The binder covers a patch of strands and loops on a gamma-glutamylcyclotransferase family protein from Gammaproteobacteria. Aliphatic side chains, prolines, a histidine and a tryptophan make up much of this surface, with acidic and basic residues among them. All structures and outcomes here are computed, and none has been measured in a lab.

Target sequence: MSDRVFVYGTLRRGEVNHHLMSGAEYCGEHVTLPRYRMIHLGAYPGVVEGGNTAIVGEIYRVNGQQFTQLDRLEDYPRLYNRKLIPTPWGSAWIYTYRGVRNGRPVIPGGDWLGQQRPGPFSLY

Starting binder sequence: DEREERDEEALREFKQLFKDNGLSDRYSDEKITRAFEKFVDYVGEEDDVLPTLRALLATPRARRAFLQMALALVNQ

Folding the sequences together gives this model.
């Protein structure tokens, strides 16, 4: 059995935890309906419901072992919850942040990429 | 009515996405329109399609991700 997962943060291509997607089938880039908010949590982002932001990310198909590993990374269900969202590839899981968000910066474009690229050529 | 006019404008903007990416000759107008109808179904009845589409096209990376969705819809 496999599941689709929408990843929007450190699991994306080029990001620190992407190695956990090794062997997963890459389905494509995806942008969600504009029903969320992305917050900056330091080393990683969190998505919460109830905003007006579309979230930019990637869809992967994962097996059960990989899905268990993702749940562990996200500290599901304590730190992140998850829910199904529709996509052109079928339903996909999105991890939604459950922690404290007072005083956390908002990422207004809904796109984690480029948020940690220092230097003179960080126009991504 | 005003809802129908917004939907027609959204269809024009959806088609412009294909034109801007050099895809107007690859897919028939009928195929693109059917993909748009699938996108309308995806948005659902509670939201207007035009402002939703514009939000998904708001940045270059969002537009690129949306183009992949649009291509998936047209190839269904």
């Amino acid at each position: 059995m496999s599941d689709r997962v929408f990843v929007y943060g450190t699991l994306r291509r080029g990001e620190v935890n992407h190695h956990l997607m090794s062997g997963a089938e890459y389905c494509g880039e995806h942008v969600t309906l504009p029903r969320y908010r992305m917050i900056h949590l330091g080393a990683y982002p969190g998505v919460v419901e109830g905003g007006n932001t579309a979230i930019v990310g990637e869809i992967y198909r994962v097996n059960g072992q990989q899905f268990t590993q993702l749940d562990r990374l996200e500290d599901y269900p304590r730190l992140y919850n998850r829910k199904l969202i529709p996509t052109p590839w079928g339903s996909a899981w999105i991890y939604t942040y459950r922690g404290v968000r007072n005083g956390r910066p908002v990422i207004p474009g809904g796109d984690w990429l480029g948020q940690q690229r220092p230097g003179p050529f960080s126009l991504y | 009515d005003e809802r129908e006019e917004r939907d027609e404008e959204a269809l024009r903007e959806f088609k412009q996405l294909f034109k801007d990416n050099g895809l107007s000759d690859r897919y028939s107008d009928e195929k693109i329109t059917r993909a748009f109808e699938k996108f309308v179904d995806y948005v659902g009845e509670e939201d207007d399609v035009l402002p939703t589409l514009r939000a998904l096209l708001a940045t270059p990376r969002a537009r690129r991700a949306f183009l992949q969705m649009a291509l998936a819809l047209v190839n269904q």

The starting binder meets the target mainly through helices 2, 3 and 4 and the loop after helix 2. Every edit is to the binder, and each variant is made from and compared with the parent sequence, the best design up to that point.

D47->A + A72->P ranks far worse, and the model cannot place the binder reliably. Loop residue D47 gives up its salt bridge to the target's R35, while A72 in helix 4 only grazes the target's P88 and W89. Losing the charge could be responsible, as could a proline disrupting the helix.

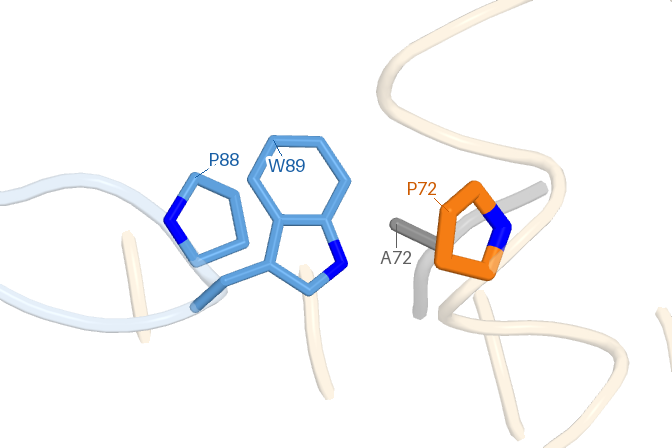
A72->P near the target's P88 and W89, with the old side chain in gray, the new one in orange and target residues in blue. Each close-up shows one of several predicted models, with close polar atoms joined by dashes; a bond that most other predictions lack is treated as absent in the text.

With V43->F + Q68->F + L73->A, predicted affinity is much lower and the binding mode is uncertain. In the parent sequence, the backbone of V43 hydrogen-bonds to the target's R35, Q68 hydrogen-bonds to the target's E29, and L73 brushes the target's P88. A phenylalanine side chain cannot replace the bonds of Q68, though that is only one possible cause.

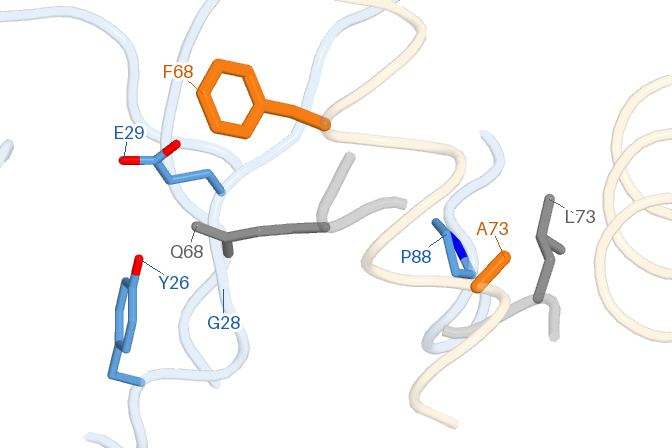
Q68->F and L73->A with the target's Y26, G28, E29 and P88.

R61->S + A65->Y + L73->V is far less likely to bind, by the model, which finds no dependable arrangement. All three sit in helix 4. Serine gives up the salt bridge from R61 to the target's D111, and tyrosine puts a large ring where A65 nestles against the target's E29, H30 and V31. Their effects cannot be separated from that of shortening L73.

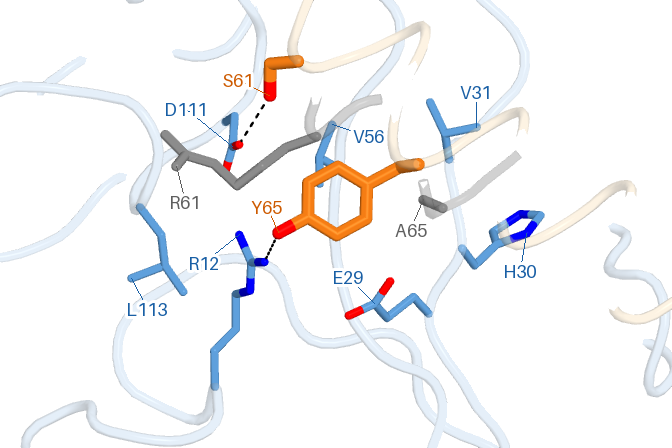
A65->Y and R61->S among target residues including E29, H30, V31 and D111.

F66->L is expected to reduce affinity sharply. F66 in helix 4 rests against the target's V31, and with leucine the complex is no longer predicted with confidence. Since both residues are hydrophobic, the ring's size or flat shape probably matters, either against V31 or in supporting the binder's own helices.

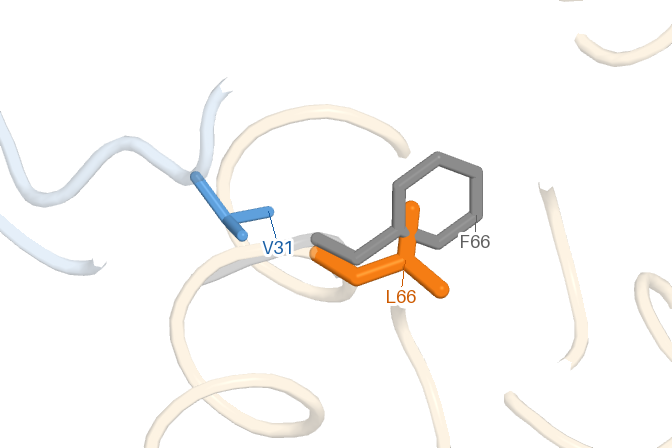
F66->L beside the target's V31.

L73->I ranks worse. Isoleucine makes fuller contact with the target's P88 than leucine does, so the contacts do not explain the loss. A beta-branched residue may simply suit this part of helix 4 less well.

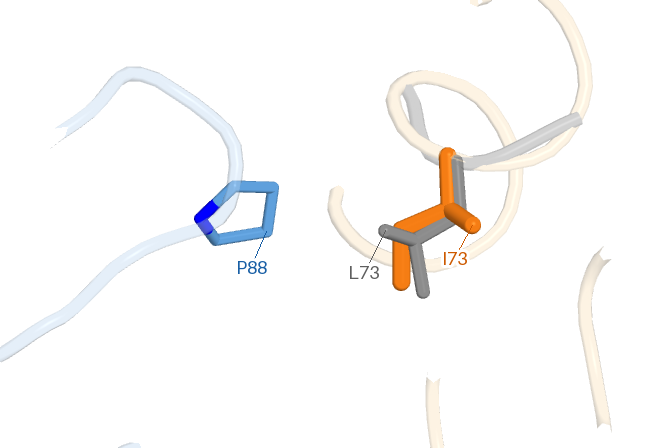
L73->I next to the target's P88.

Predicted affinity is far lower for L56->F + A65->I, which has no well-defined placement. L56 in helix 3 lies against the target's V31 and P34, and A65 also meets V31. Both edits add bulk around the same valine, so crowding by either is plausible.

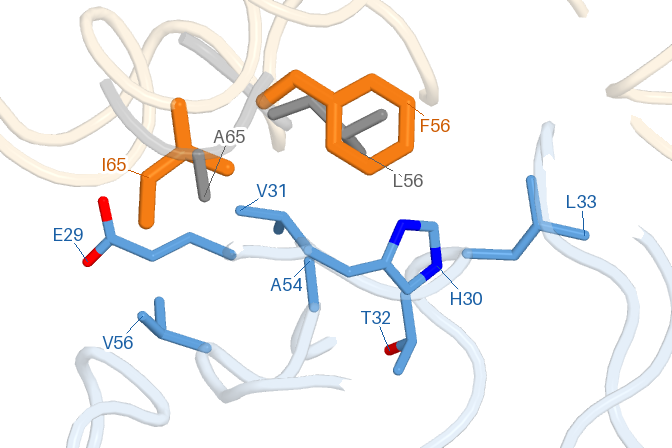
L56->F and A65->I around the target's E29 to L33, A54 and V56.

D47->Y + A65->S ranks far worse, again without a trustworthy complex. Tyrosine removes the charge facing the target's R35. Serine adds little volume but brings a hydroxyl close to the target's nonpolar V31, and either edit could account for the result.

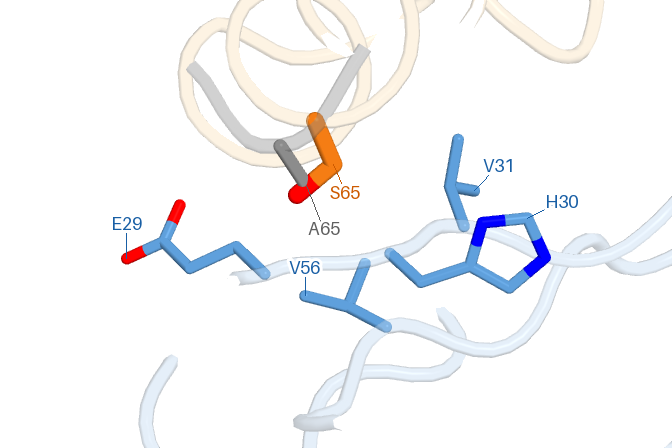
A65->S with the target's E29, H30, V31 and V56.

The model rates D47->N + L56->I + R64->T much less likely to bind and cannot settle on an orientation. These edits remove the salt bridges from D47 to the target's R35 and from R64 to the target's E29, and reshape the side chain facing the target's V31 and P34. The outcome belongs to the combination and says little about any one edit.

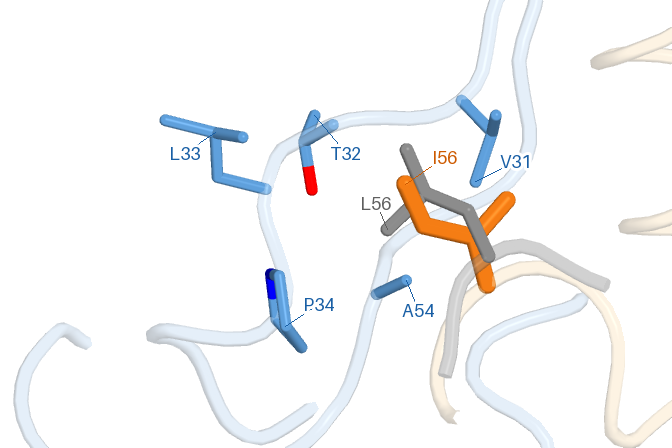
L56->I with the target's V31, T32, L33, P34 and A54.

D47->N alone is expected to reduce affinity. The salt bridge to the target's R35 fades to a marginal contact. Asparagine is nearly the same size as aspartate, which suggests that the negative charge is what this position contributes.

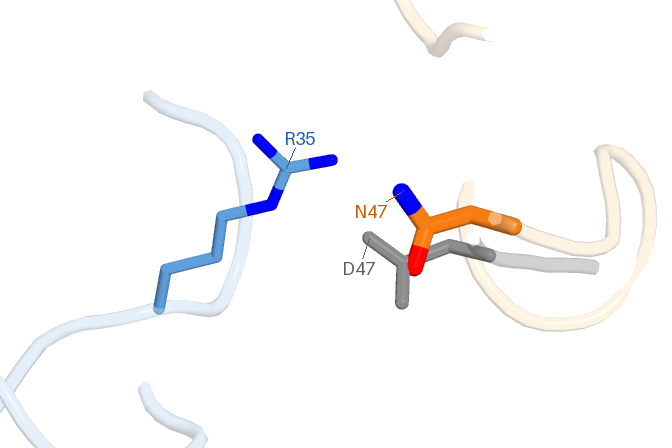
D47->N facing the target's R35.

For A65->M, predicted affinity is much lower, with no reliable docking. The methyl group of alanine fits against the target's E29, H30 and V31, where a long side chain probably finds no room. Taken with the tyrosine, isoleucine and serine variants, which all include other edits, this suggests a site for something both small and nonpolar.

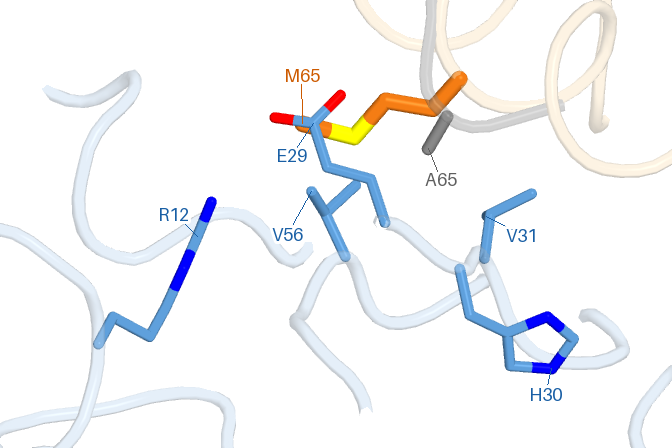
A65->M among the target's R12, E29, H30, V31 and V56.

L56->I ranks better and becomes the parent sequence. Isoleucine meets the same target residues as leucine, V31 and P34, so any gain in fit is too subtle for the contacts to explain. The binder's R61 also comes close to the target's R12, a pairing of like charges. The earlier loss with D47->N + L56->I + R64->T now seems to stem from the other two edits.

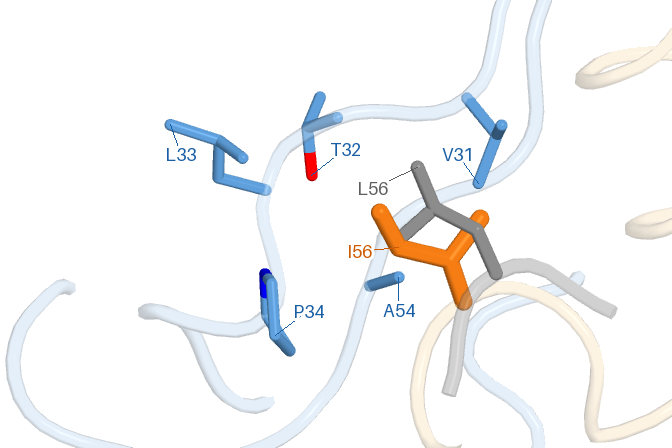
L56->I beside the target's V31, T32, L33, P34 and A54.

Y42->F + T52->I + A72->T is expected to reduce affinity greatly. Without its hydroxyl, residue 42 in helix 2 loses a hydrogen bond to the backbone of the target's P86, and the ring moves from the target's L33 and P86 to T87 and P88. I52 in helix 3 stays on the target's P34, while residue 72 shifts from the target's P88 to W89. The binder's A65 also loses the target's E29 and H30, suggesting that helix 4 sits differently.

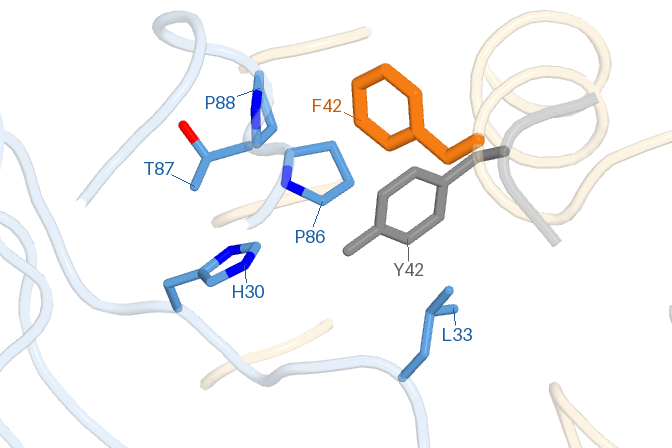
Y42->F with the target's H30, L33, P86, T87 and P88.

Predicted affinity is higher for Y42->F + T52->I + R61->A, and all three edits are carried forward. F42 lies along the target's P86, T87 and P88, and I52 offers the target's P34 a wholly nonpolar side chain. A61 still touches the target's D111, giving up the salt bridge but also the likely repulsion from the target's R12. The binder's M69 gains contact with the target's H30, while Q68 loses its hydrogen bonds to the target's E29.

This variant shares two edits with the previous one, so the wide gap between them comes from keeping A72, removing R61, or both.

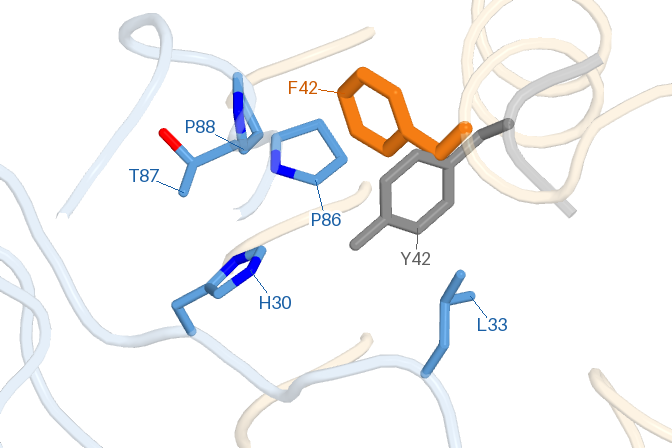
Y42->F alongside the target's H30, L33 and P86 to P88.

V43->L + F66->Y is more likely to bind, by the model, and becomes the parent sequence. Loop residue 43 trades its backbone hydrogen bond to the target's R35 for hydrophobic contact with the target's L33. Y66 keeps an aromatic ring on the target's V31, consistent with the poor showing of leucine there. Which edit supplies the gain is unresolved.

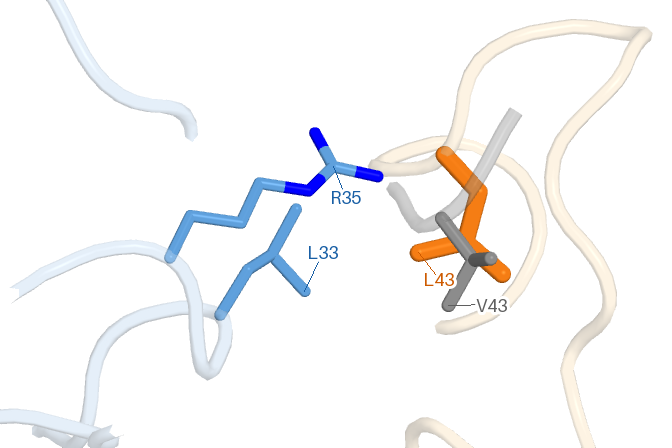
V43->L near the target's L33 and R35.

A55->V + P60->V + R64->K ranks worse. V55 in helix 3 still meets the target's P34, and position 60 has no lasting target contact either way. R64 by now only skims the target's E29 and D111, and lysine keeps just the light touch on E29. These small differences do not explain the loss.

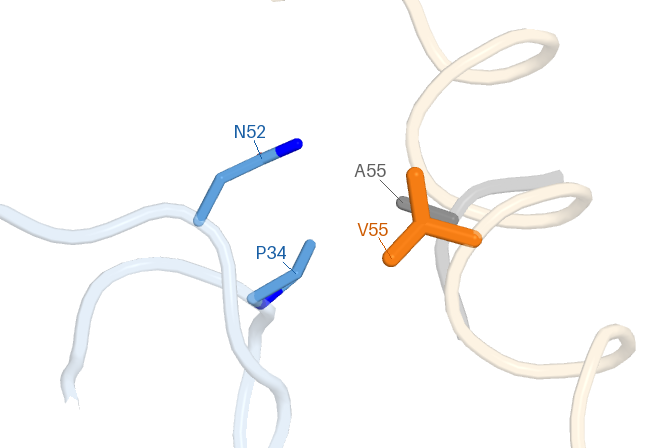
A55->V with the target's P34 and N52.

S24->T + D47->N + A72->T has far lower predicted affinity and no convincing bound arrangement. S24 lies in a loop with no persistent target contact. Asparagine again removes the charge paired with the target's R35, and threonine adds a polar branch where A72 sits against the target's P88 and W89. Both of those edits have appeared in earlier losses and are the likelier causes.

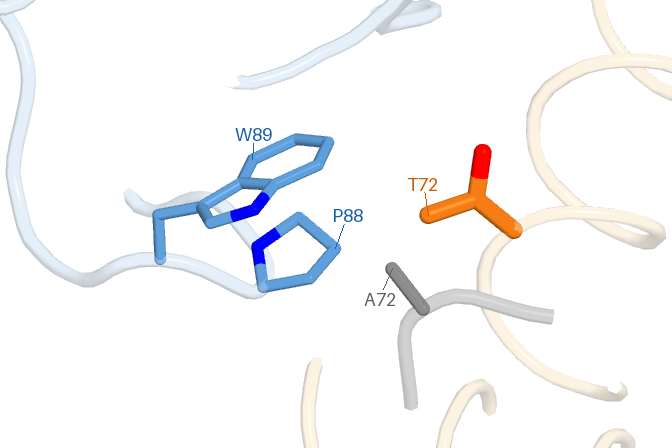
A72->T beside the target's P88 and W89.

Q68->T + M69->N is expected to reduce affinity. T68 keeps contact with the target's E29 and adds W89. N69 stays against the target's H30 and P88, and forms new hydrogen bonds to H30 and the backbone of the target's E29 and V31. Those bonds may not repay the cost of burying a polar group in place of methionine, or both new residues may weaken helix 4.

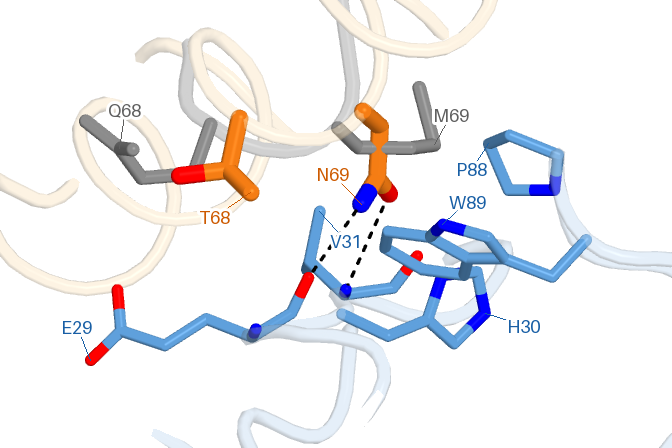
M69->N and Q68->T with the target's E29, H30, V31, P88 and W89.

L67->I + M69->N + V74->A ranks far worse, leaving the binder's position uncertain. Methionine is again lost from its place against the target's H30 and P88. L67 and V74 in helix 4 make no sustained target contact, so any effect of theirs probably runs through the binder's fold.

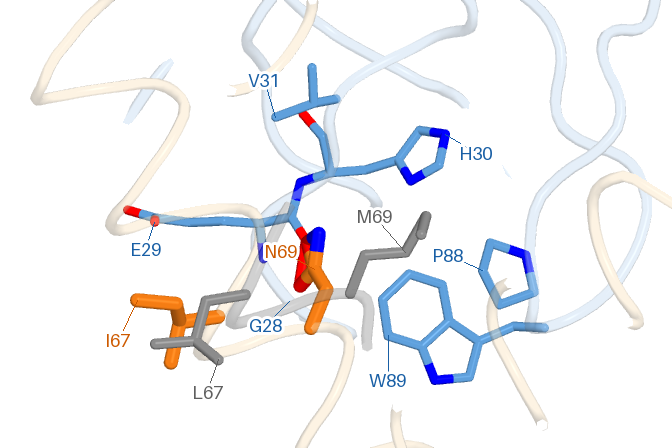
M69->N and L67->I near the target's G28 to V31, P88 and W89.

The best design overall carries Y42->F + V43->L + T52->I + L56->I + R61->A + F66->Y. It ranks far better than the starting binder, and its interface is predicted with confidence.

Final binder sequence: DEREERDEEALREFKQLFKDNGLSDRYSDEKITRAFEKFVDFLGEEDDVLPILRAILATPAARRAYLQMALALVNQ

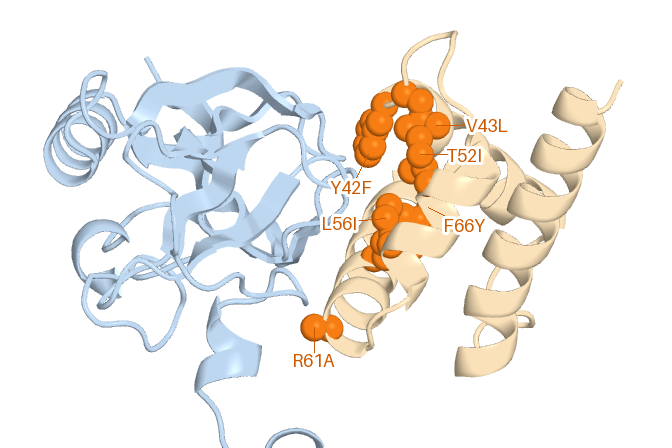
The whole final complex, with the target in pale blue, the binder in pale orange and side chains that differ from the start as orange spheres.

On this target, the predictions favor a closely fitted, mostly nonpolar interface. Around the target's V31, they favor binder isoleucine at 56, alanine at 65 and an aromatic ring at 66. The binder's F39 and L43 cover the target's L33, and its I52, A55 and I56 cover P34. The target's stretch from P86 to W89 takes the binder's F42, M69, A72 and L73, with Q76 hydrogen-bonding to the backbone of P88. Support for F42, L43, I52, A61 and Y66 comes only from combined edits.

The charge with the clearest support is the binder's D47, opposite the target's R35, whereas the salt bridge to the target's D111 appears dispensable. The predictions argue against neutralizing D47, enlarging A65, and placing leucine at 66 or isoleucine at 73. More tentatively, they disfavor serine at 65, asparagine at 69, and proline or threonine at 72. Extra contacts or hydrogen bonds do not by themselves mean higher predicted affinity here.